The target is a PhzF family phenazine biosynthesis protein from Bacillus wiedmannii.

Target sequence: MKYLVIAVNSLSALMSVKRDAQLLQELCENLGVREVQIFTFDTYGEDFDFYTRNLCPREGMEDPACGMGNAAVGAYLAKNYYSKQKCIHLLAEQGMIVKMPCLIELFISKKEKDIELYIGGTGKKVVEGKFFI

Starting nanobody, numbered sequentially along the chain: QVQLVESGGGSVQAGGSLRLSCAASGVTLSIILMGWFRQAPGKQREFVAAIPWIDGITYYADSVKGRFTITRDNAKNTMYLQMDSLKPEDTAVYYCNALVLTDYYELTDYWGQGTQVTVSS

Computed backbone of the complex, before any changes:
């Protein structure tokens, strides 16, 4: 399962991005990815590690089911920012744009060939998956 | 106006190397993603590589993975493609592409004019 994972400079830029479903679909097709997850390290709360938005190309609205997109960002961060750690705990923010703010906890465990990831938090399902980055 | 200018194309023997550059100018808010596409005569344009401009996952087409390396220099607003172990199949016009967040917070892509890469046997 592949996501396009890309950062933007600031929370204000992230929150202001307008969806263009056709452009997003073409982008995803060109790269062979399923969806676009944007993130920033510029969070509303100081205790959070990142803020995310899912820019799903196939739907007429922003994806309210944030589990897989958060998993993709978490896997990227674990591989690239926490390379020495086997177990990582991250806090993500999302949902302000749809007026349903959420704290999302990610518990990431590195294995030999993959990353196991568990997601929990207020108003959020537990997600388990394996990612290759 | 956003402009993308490719350079570094040319002719090389199989097994050789080339380095392409793409300089971006006229960006008003932010580049989000930059990438390379290529088009050989009589074929459709195909994806080669893409790099997030700030942070994120770098992507390569399977046909170039392990041989090509995409990098960026944000201070110069320039993306590079290091092409090693070149094959005749890599012969194409290489196009720079940028996904830009505009002043109106719209995601828009821009294309360069292309640079020719020719790999002879």
């Amino acid at each position: 399962m592949k996501y396009l994972v890309i950062a933007v400079n600031s929370l204000s830029a992230l929150m202001s991005v307008k969806r263009d479903a056709q452009l997003l679909q073409e982008l995803c097709e060109n790269l062979g990815v399923r969806e676009v997850q944007i993130f920033t390290f510029d969070t509303y709360g100081e205790d959070f590690d990142f803020y995310t938005r899912n820019l799903c190309p196939r739907e007429g609205m922003e994806d309210p089911a944030c589990g897989m997109g958060n998993a993709a960002v978490g896997a990227y961060l674990a591989k690239n920012y926490y390379s020495k750690q086997k177990c990582i705990h991250l806090l993500a923010e999302q949902g302000m744009i749809v007026k349903m703010p959420c704290l999302i906890e990610l518990f990431i465990s590195k294995k030999e060939k993959d990353i196991e990831l568990y997601i929990g938090g207020t108003g959020k399902k537990v997600v388990e998956g394996k990612f290759f980055i | 106006q956003v402009q993308l200018v490719e350079s570094g194309g040319g002719s090389v023997q199989a097994g050789g190397s080339l380095r392409l550059s793409c300089a971006a100018s006229g960006v008003t808010l932010s580049i989000i993603l930059m990438g390379w596409f290529r088009q050989a005569p009589g074929k459709q344009r195909e994806f080669v590589a893409a790099i997030p401009w700030i942070d994120g996952i770098t992507y390569y087409a399977d046909s170039v993975k392990g041989r090509f390396t995409i990098t960026r220099d944000n201070a110069k607003n320039t993306m590079y493609l290091q092409m090693d172990s070149l094959k005749p199949e890599d012969t194409a016009v290489y196009y720079c592409n940028a996904l830009v967040l505009t002043d109106y917070y719209e995601l828009t892509d821009y294309w360069g004019q292309g640079t020719q890469v020719t790999v002879s046997s």

All structures and effects on binding described here are computed, not measured.

## Mutant 1: L33F + I57P

This pair is predicted to be strongly deleterious. In the parent, CDR1 Leu33 rests against target Leu4, while CDR2 Ile57 shares a backbone hydrogen bond with target Val5. The mutant has no reliable bound structure. Proline lacks an amide hydrogen and may disrupt that pairing, though the bulkier phenylalanine could also contribute.

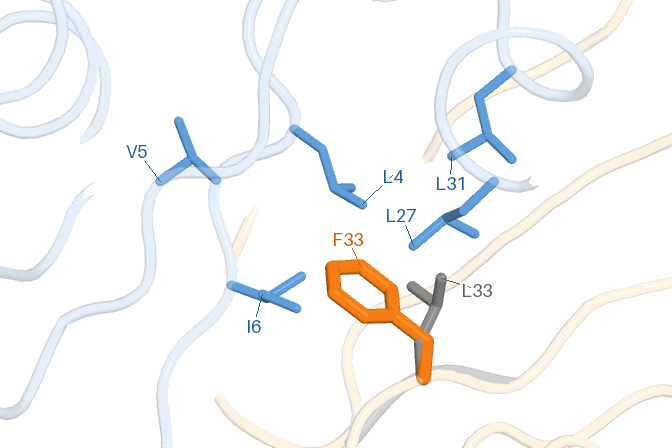
L33F overlaid on the parent's pose near target Leu4, Leu27 and Leu31, with the old side chain gray, the new one orange and target residues blue. The close-ups each come from a single predicted structure, whose polar contacts are dashed; a bond that most other predictions lack is treated as absent in the text.

## Mutant 2: I32K + Y105F

Here too the predicted effect is strongly deleterious. Parent Ile32 contacts target Ile6, and Tyr105 in CDR3 lies against target Ser16 while bonding to Lys18, backbone to backbone. No dependable pose emerges for the mutant. A charge beside a hydrophobic residue or the loss of the tyrosine hydroxyl could be responsible.

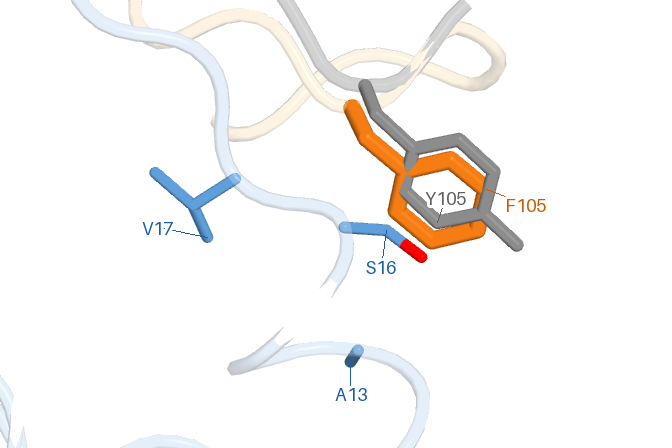
Y105F beside target Ala13, Ser16 and Val17.

## Mutant 3: I57W

The change is predicted to be beneficial. Tryptophan loses the backbone bond to target Val5, but keeps isoleucine's packing against Val5 and Tyr76 and also reaches target Ala75 and Lys79. The broad indole ring probably compensates by covering more surface. This mutant becomes the parent.

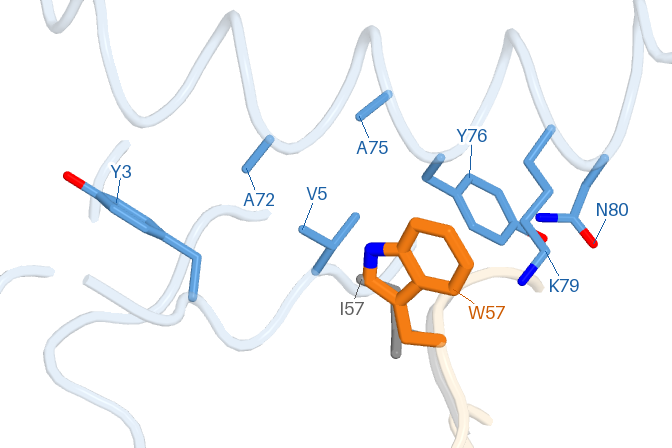
I57W among target Val5, Ala75, Tyr76 and Lys79.

## Mutant 4: P52K + W57I

The prediction for this combination is deleterious. In CDR2, Lys52 trades proline's contact with target Ile6 for packing on Leu4 and a hydrogen bond to the Val5 backbone. The nanobody shifts, and the restored Ile57 finds no stable partner. Binder Leu33, Phe37 and Ile54 also lose contacts, which gains in CDR3 apparently fail to offset.

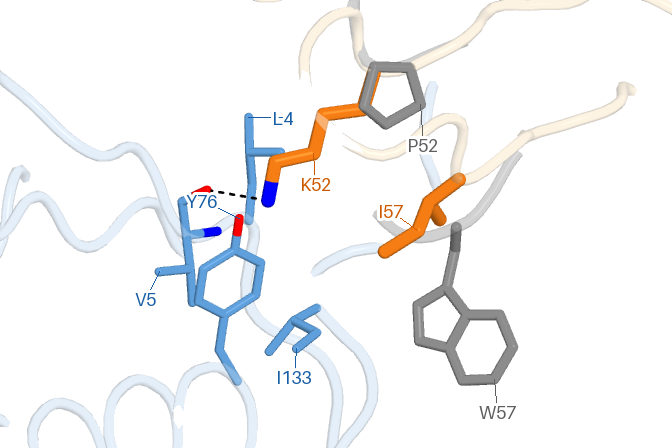
P52K and W57I near target Leu4, Val5, Tyr76 and Ile133, with the parent overlaid on the new pose.

## Mutant 5: I32L + T108V

Together these changes are predicted to be beneficial. Leu32 only grazes target Ile6, Ala7 and Val8, and Val108 in CDR3, like the threonine before it, hardly meets target Leu23. Neighboring binder Leu107 does gain packing on Leu23, so the benefit may be indirect, but the changed residues' own contacts do not explain it. Both changes are carried forward.

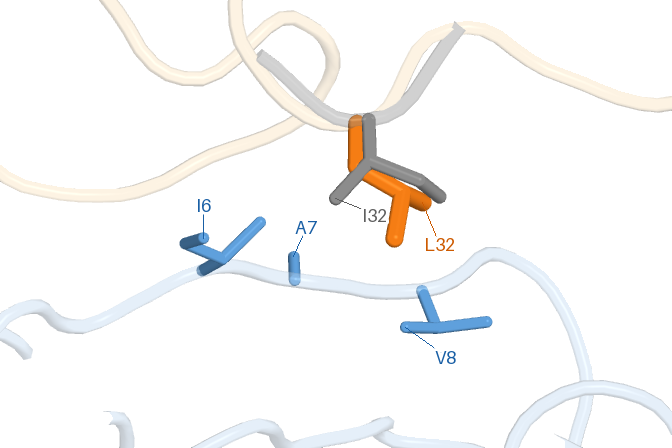
I32L beside target Ile6, Ala7 and Val8.

## Mutant 6: I54F + W57I + D109Q

A strongly deleterious effect is predicted. Phe54 in CDR2 covers the same target residues as isoleucine, Ala7 through Asn9. Ile57 gives up tryptophan's contacts with target Val5 and Ala75 and settles against Tyr76, Asn80 and Tyr81, while Gln109 in CDR3 reaches target Leu27. Binder Leu33, Phe47 and Pro52 lose contacts with target Leu4, Asn30 and Ile6, respectively, suggesting a poorer overall fit that cannot be traced to one change.

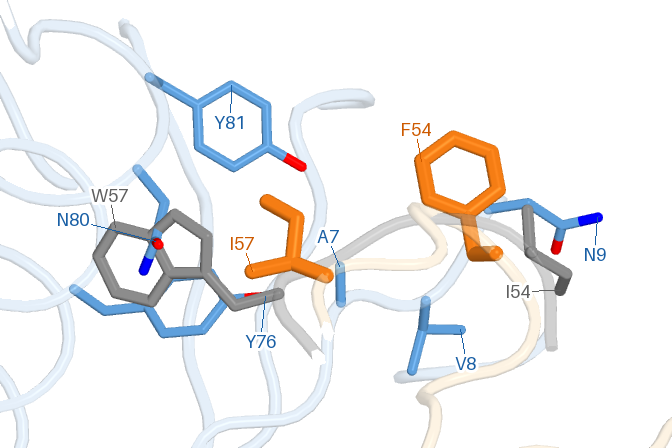
I54F and W57I near target Ala7, Val8, Asn9, Tyr76 and Tyr81, with the parent overlaid on the new pose.

## Mutant 7: P52K + W57I + D109Q

This trio is predicted to be beneficial. Lys52 leaves target Ile6 and hydrogen-bonds to the backbones of Val5 and the C-terminal Ile133. Ile57 lies against target Tyr76 and Asn80, and binder Tyr59 now packs on target Glu128, Gly129 and Ile133. Whereas Asp109 merely brushed target Leu23, the longer, uncharged Gln109 contacts Leu27 and hydrogen-bonds to Asn30.

These gains seem to outweigh the losses, which include binder Asp55's backbone bond to target Ala7. Each change has already appeared in an unsuccessful mutant, so their value appears to depend on context. All three pass into the new parent.

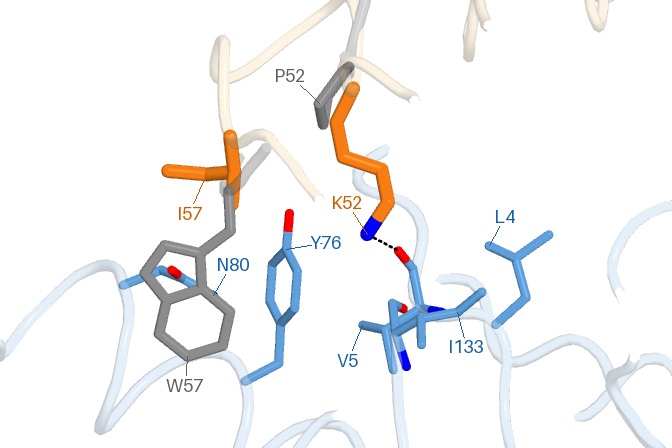
P52K and W57I near target Val5, Tyr76, Asn80 and Ile133, with the parent overlaid on the new pose.

## Mutant 8: D103E + Y104G

The predicted effect is neutral. Neither aspartate nor glutamate at CDR3 position 103 makes a lasting contact, and Gly104 preserves tyrosine's backbone hydrogen bond to target Lys18. Binder Glu106 gains a contact with Lys18, without evident benefit. The parent is retained.

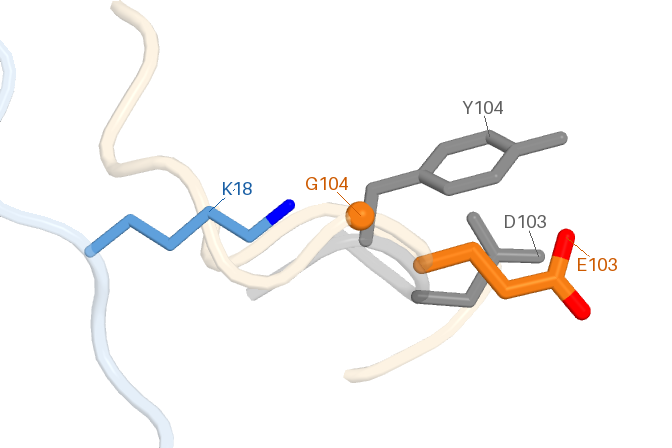
D103E and Y104G near target Lys18.

## Mutant 9: Y104G

On its own, this change is also predicted to be neutral. The bond to target Lys18 again survives removal of the ring. Position 104 therefore seems to contribute through its backbone, which glycine can supply equally well. Tyr104 stays in the parent.

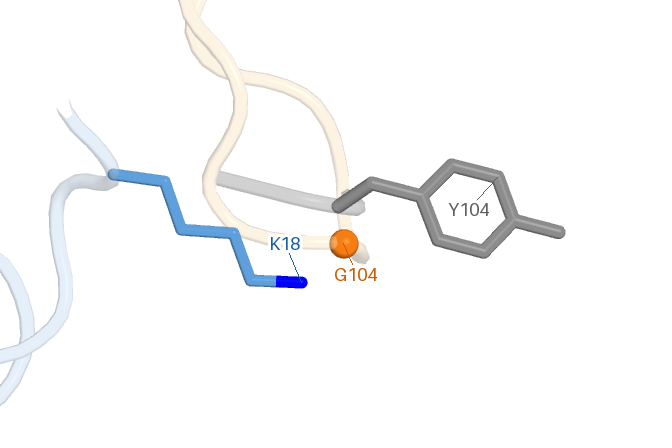
Y104G beside target Lys18.

## Mutant 10: I57T + Q109M

A beneficial effect is predicted for the pair. Thr57 keeps isoleucine's packing on target Tyr76 and Asn80 and adds a hydrogen bond to Tyr76. Met109 gives up the bond to target Asn30 but lies along the helix at Glu26 and Leu27. A small hydroxyl-bearing residue plausibly suits the first, partly polar site, and a flexible nonpolar chain the second, although their contributions cannot be separated. This mutant becomes the parent.

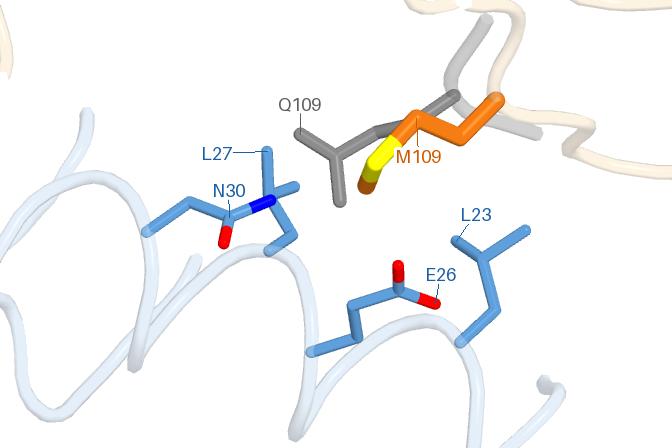
Q109M beside target Leu23, Glu26, Leu27 and Asn30.

## Mutant 11: D55I + T57H + L107W

This set is predicted to be strongly deleterious. In CDR2, Ile55 contacts target Ala7 and Phe39 but cannot make aspartate's hydrogen bonds to Tyr76 and Tyr81. His57 exchanges threonine's bond to target Tyr76 for bonds to Asn80 and Glu128. Trp107 extends beyond leucine's partners, target Val17 and Leu23, toward Ile6, Val36, Ile38 and others. Added contacts do not ensure a better fit: the lost tyrosine bonds or crowding by the indole may cost more than they return.

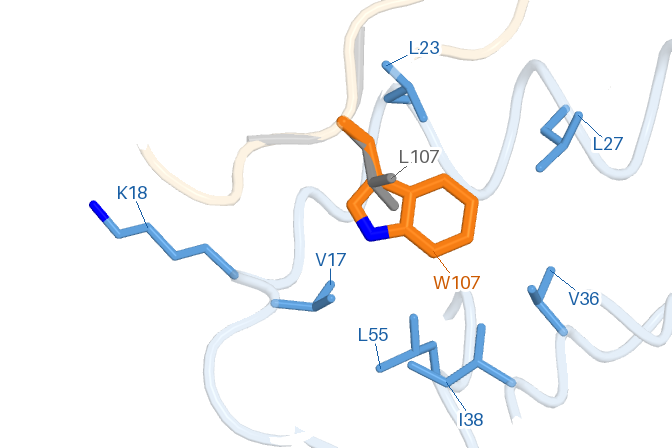
L107W among target Val17, Leu23, Leu27, Val36 and Ile38.

## Mutant 12: Y105I

This single change proves strongly deleterious in the prediction. Tyr105 packs against target Ala13 and Ser16 and pairs with the Lys18 backbone, whereas the isoleucine mutant cannot be placed reliably on the target. Unlike at position 104, the side chain clearly matters. A branched aliphatic residue may neither reproduce the ring's packing nor hold the loop in the same shape.

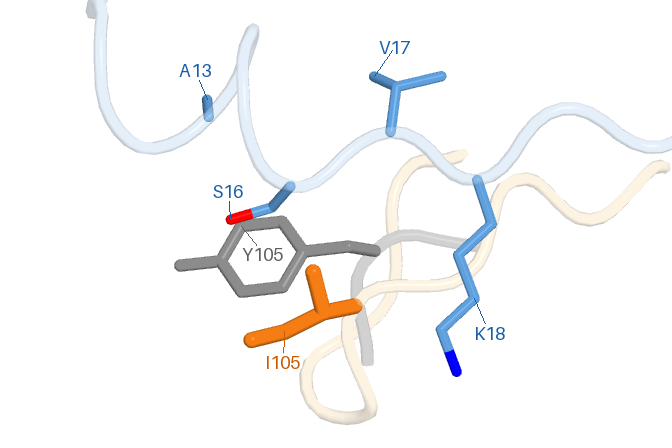
Y105I near target Ala13, Ser16, Val17 and Lys18.

## Mutant 13: L33F + I54L + Y59E

The combination is predicted to be deleterious. Phe33 packs on target Leu4 and Leu31, which leucine only skimmed, and Leu54 retains isoleucine's partners. Glu59 in CDR2 forms a salt bridge with target Lys79 and contacts Phe132 and Ile133, but abandons tyrosine's packing on Glu128 and Gly129. Binder Phe37, Phe47 and Tyr105 also lose contacts. The salt bridge and added packing on target Ile6 appear insufficient to repay these losses.

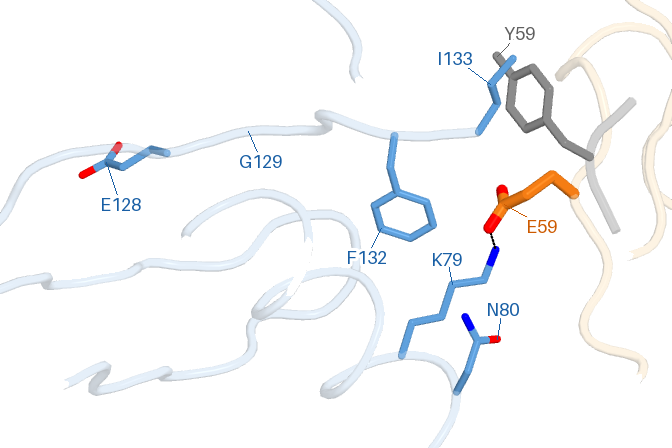
Y59E among target Lys79, Glu128, Gly129, Phe132 and Ile133.

## Mutant 14: D55S + Y105H + L107R

The predicted outcome is strongly deleterious, with no trustworthy pose. Serine may be too short to replace Asp55's bonds to target Tyr76 and Tyr81, histidine alters the sensitive position 105, and arginine brings a charge where Leu107 met the nonpolar target Val17 and Leu23. Any of these could account for the result.

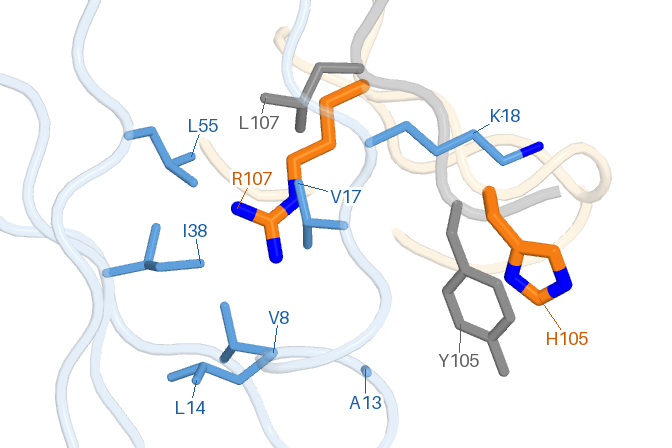
Y105H and L107R overlaid on the parent's pose near target Ala13, Leu14, Val17 and Lys18.

## Mutant 15: I54M + T57E

These changes are predicted to be strongly deleterious. Met54 keeps only target Ala7 of isoleucine's three partners, and Glu57 loses threonine's hold on target Tyr76 and Asn80. Binder Lys52 and Asp55 also lose their bonds to target Ile133 and Tyr81, respectively. The damage thus seems to spread across CDR2, despite some new packing elsewhere.

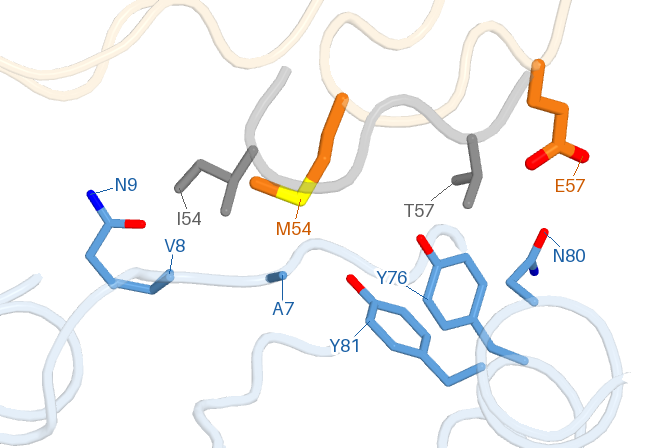
I54M and T57E near target Ala7, Val8, Asn9, Tyr76 and Asn80.

## What the target wants from a binder

The best design is mutant 10, which differs from the start by I32L + P52K + I57T + T108V + D109M. It is predicted to be a large improvement, with a confidently modelled interface.

Final sequence: QVQLVESGGGSVQAGGSLRLSCAASGVTLSILLMGWFRQAPGKQREFVAAIKWIDGTTYYADSVKGRFTITRDNAKNTMYLQMDSLKPEDTAVYYCNALVLTDYYELVMYWGQGTQVTVSS

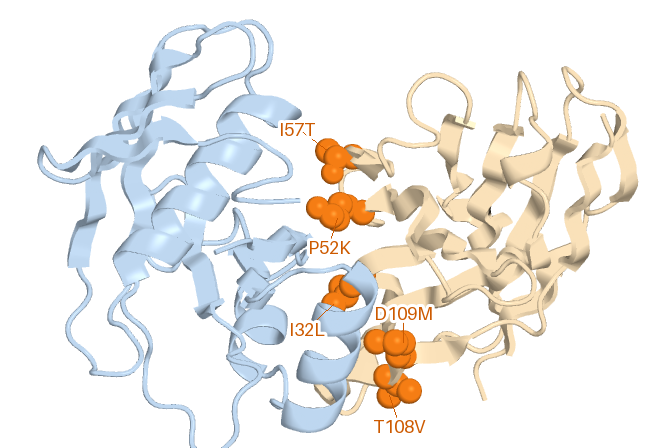
The final complex, with the target pale blue, the nanobody pale orange and side chains that differ from the start as orange spheres.

In CDR2, the predictions favor hydrogen-bonding residues supported by packing. Lys52 reaches the backbones of target Val5 and Ile133, Asp55 bonds to target Tyr76 and Tyr81, and Thr57 adds another bond to Tyr76. Ile54 covers target Ala7 through Asn9, and Tyr59 rests on the target's C-terminal segment. Position 57 depends on its surroundings, since tryptophan is beneficial in the starting context.

In CDR3, they favor tyrosine at 105, against target Ala13 and Ser16, and nonpolar chains at 99, 101, 107 and 109, covering target Val17, Leu23 and Leu27. Position 104 appears to need only its backbone bond to target Lys18. Framework Phe37, Arg45 and Phe47 complete the interface at target Asn30 and Leu31.

The clearest thing to avoid is replacing Tyr105. The predictions also disfavor mutants that replace Ile54, Asp55, Tyr59 or Leu107, or put proline, histidine or glutamate at 57, although these changes appear only in combinations and may not each be harmful.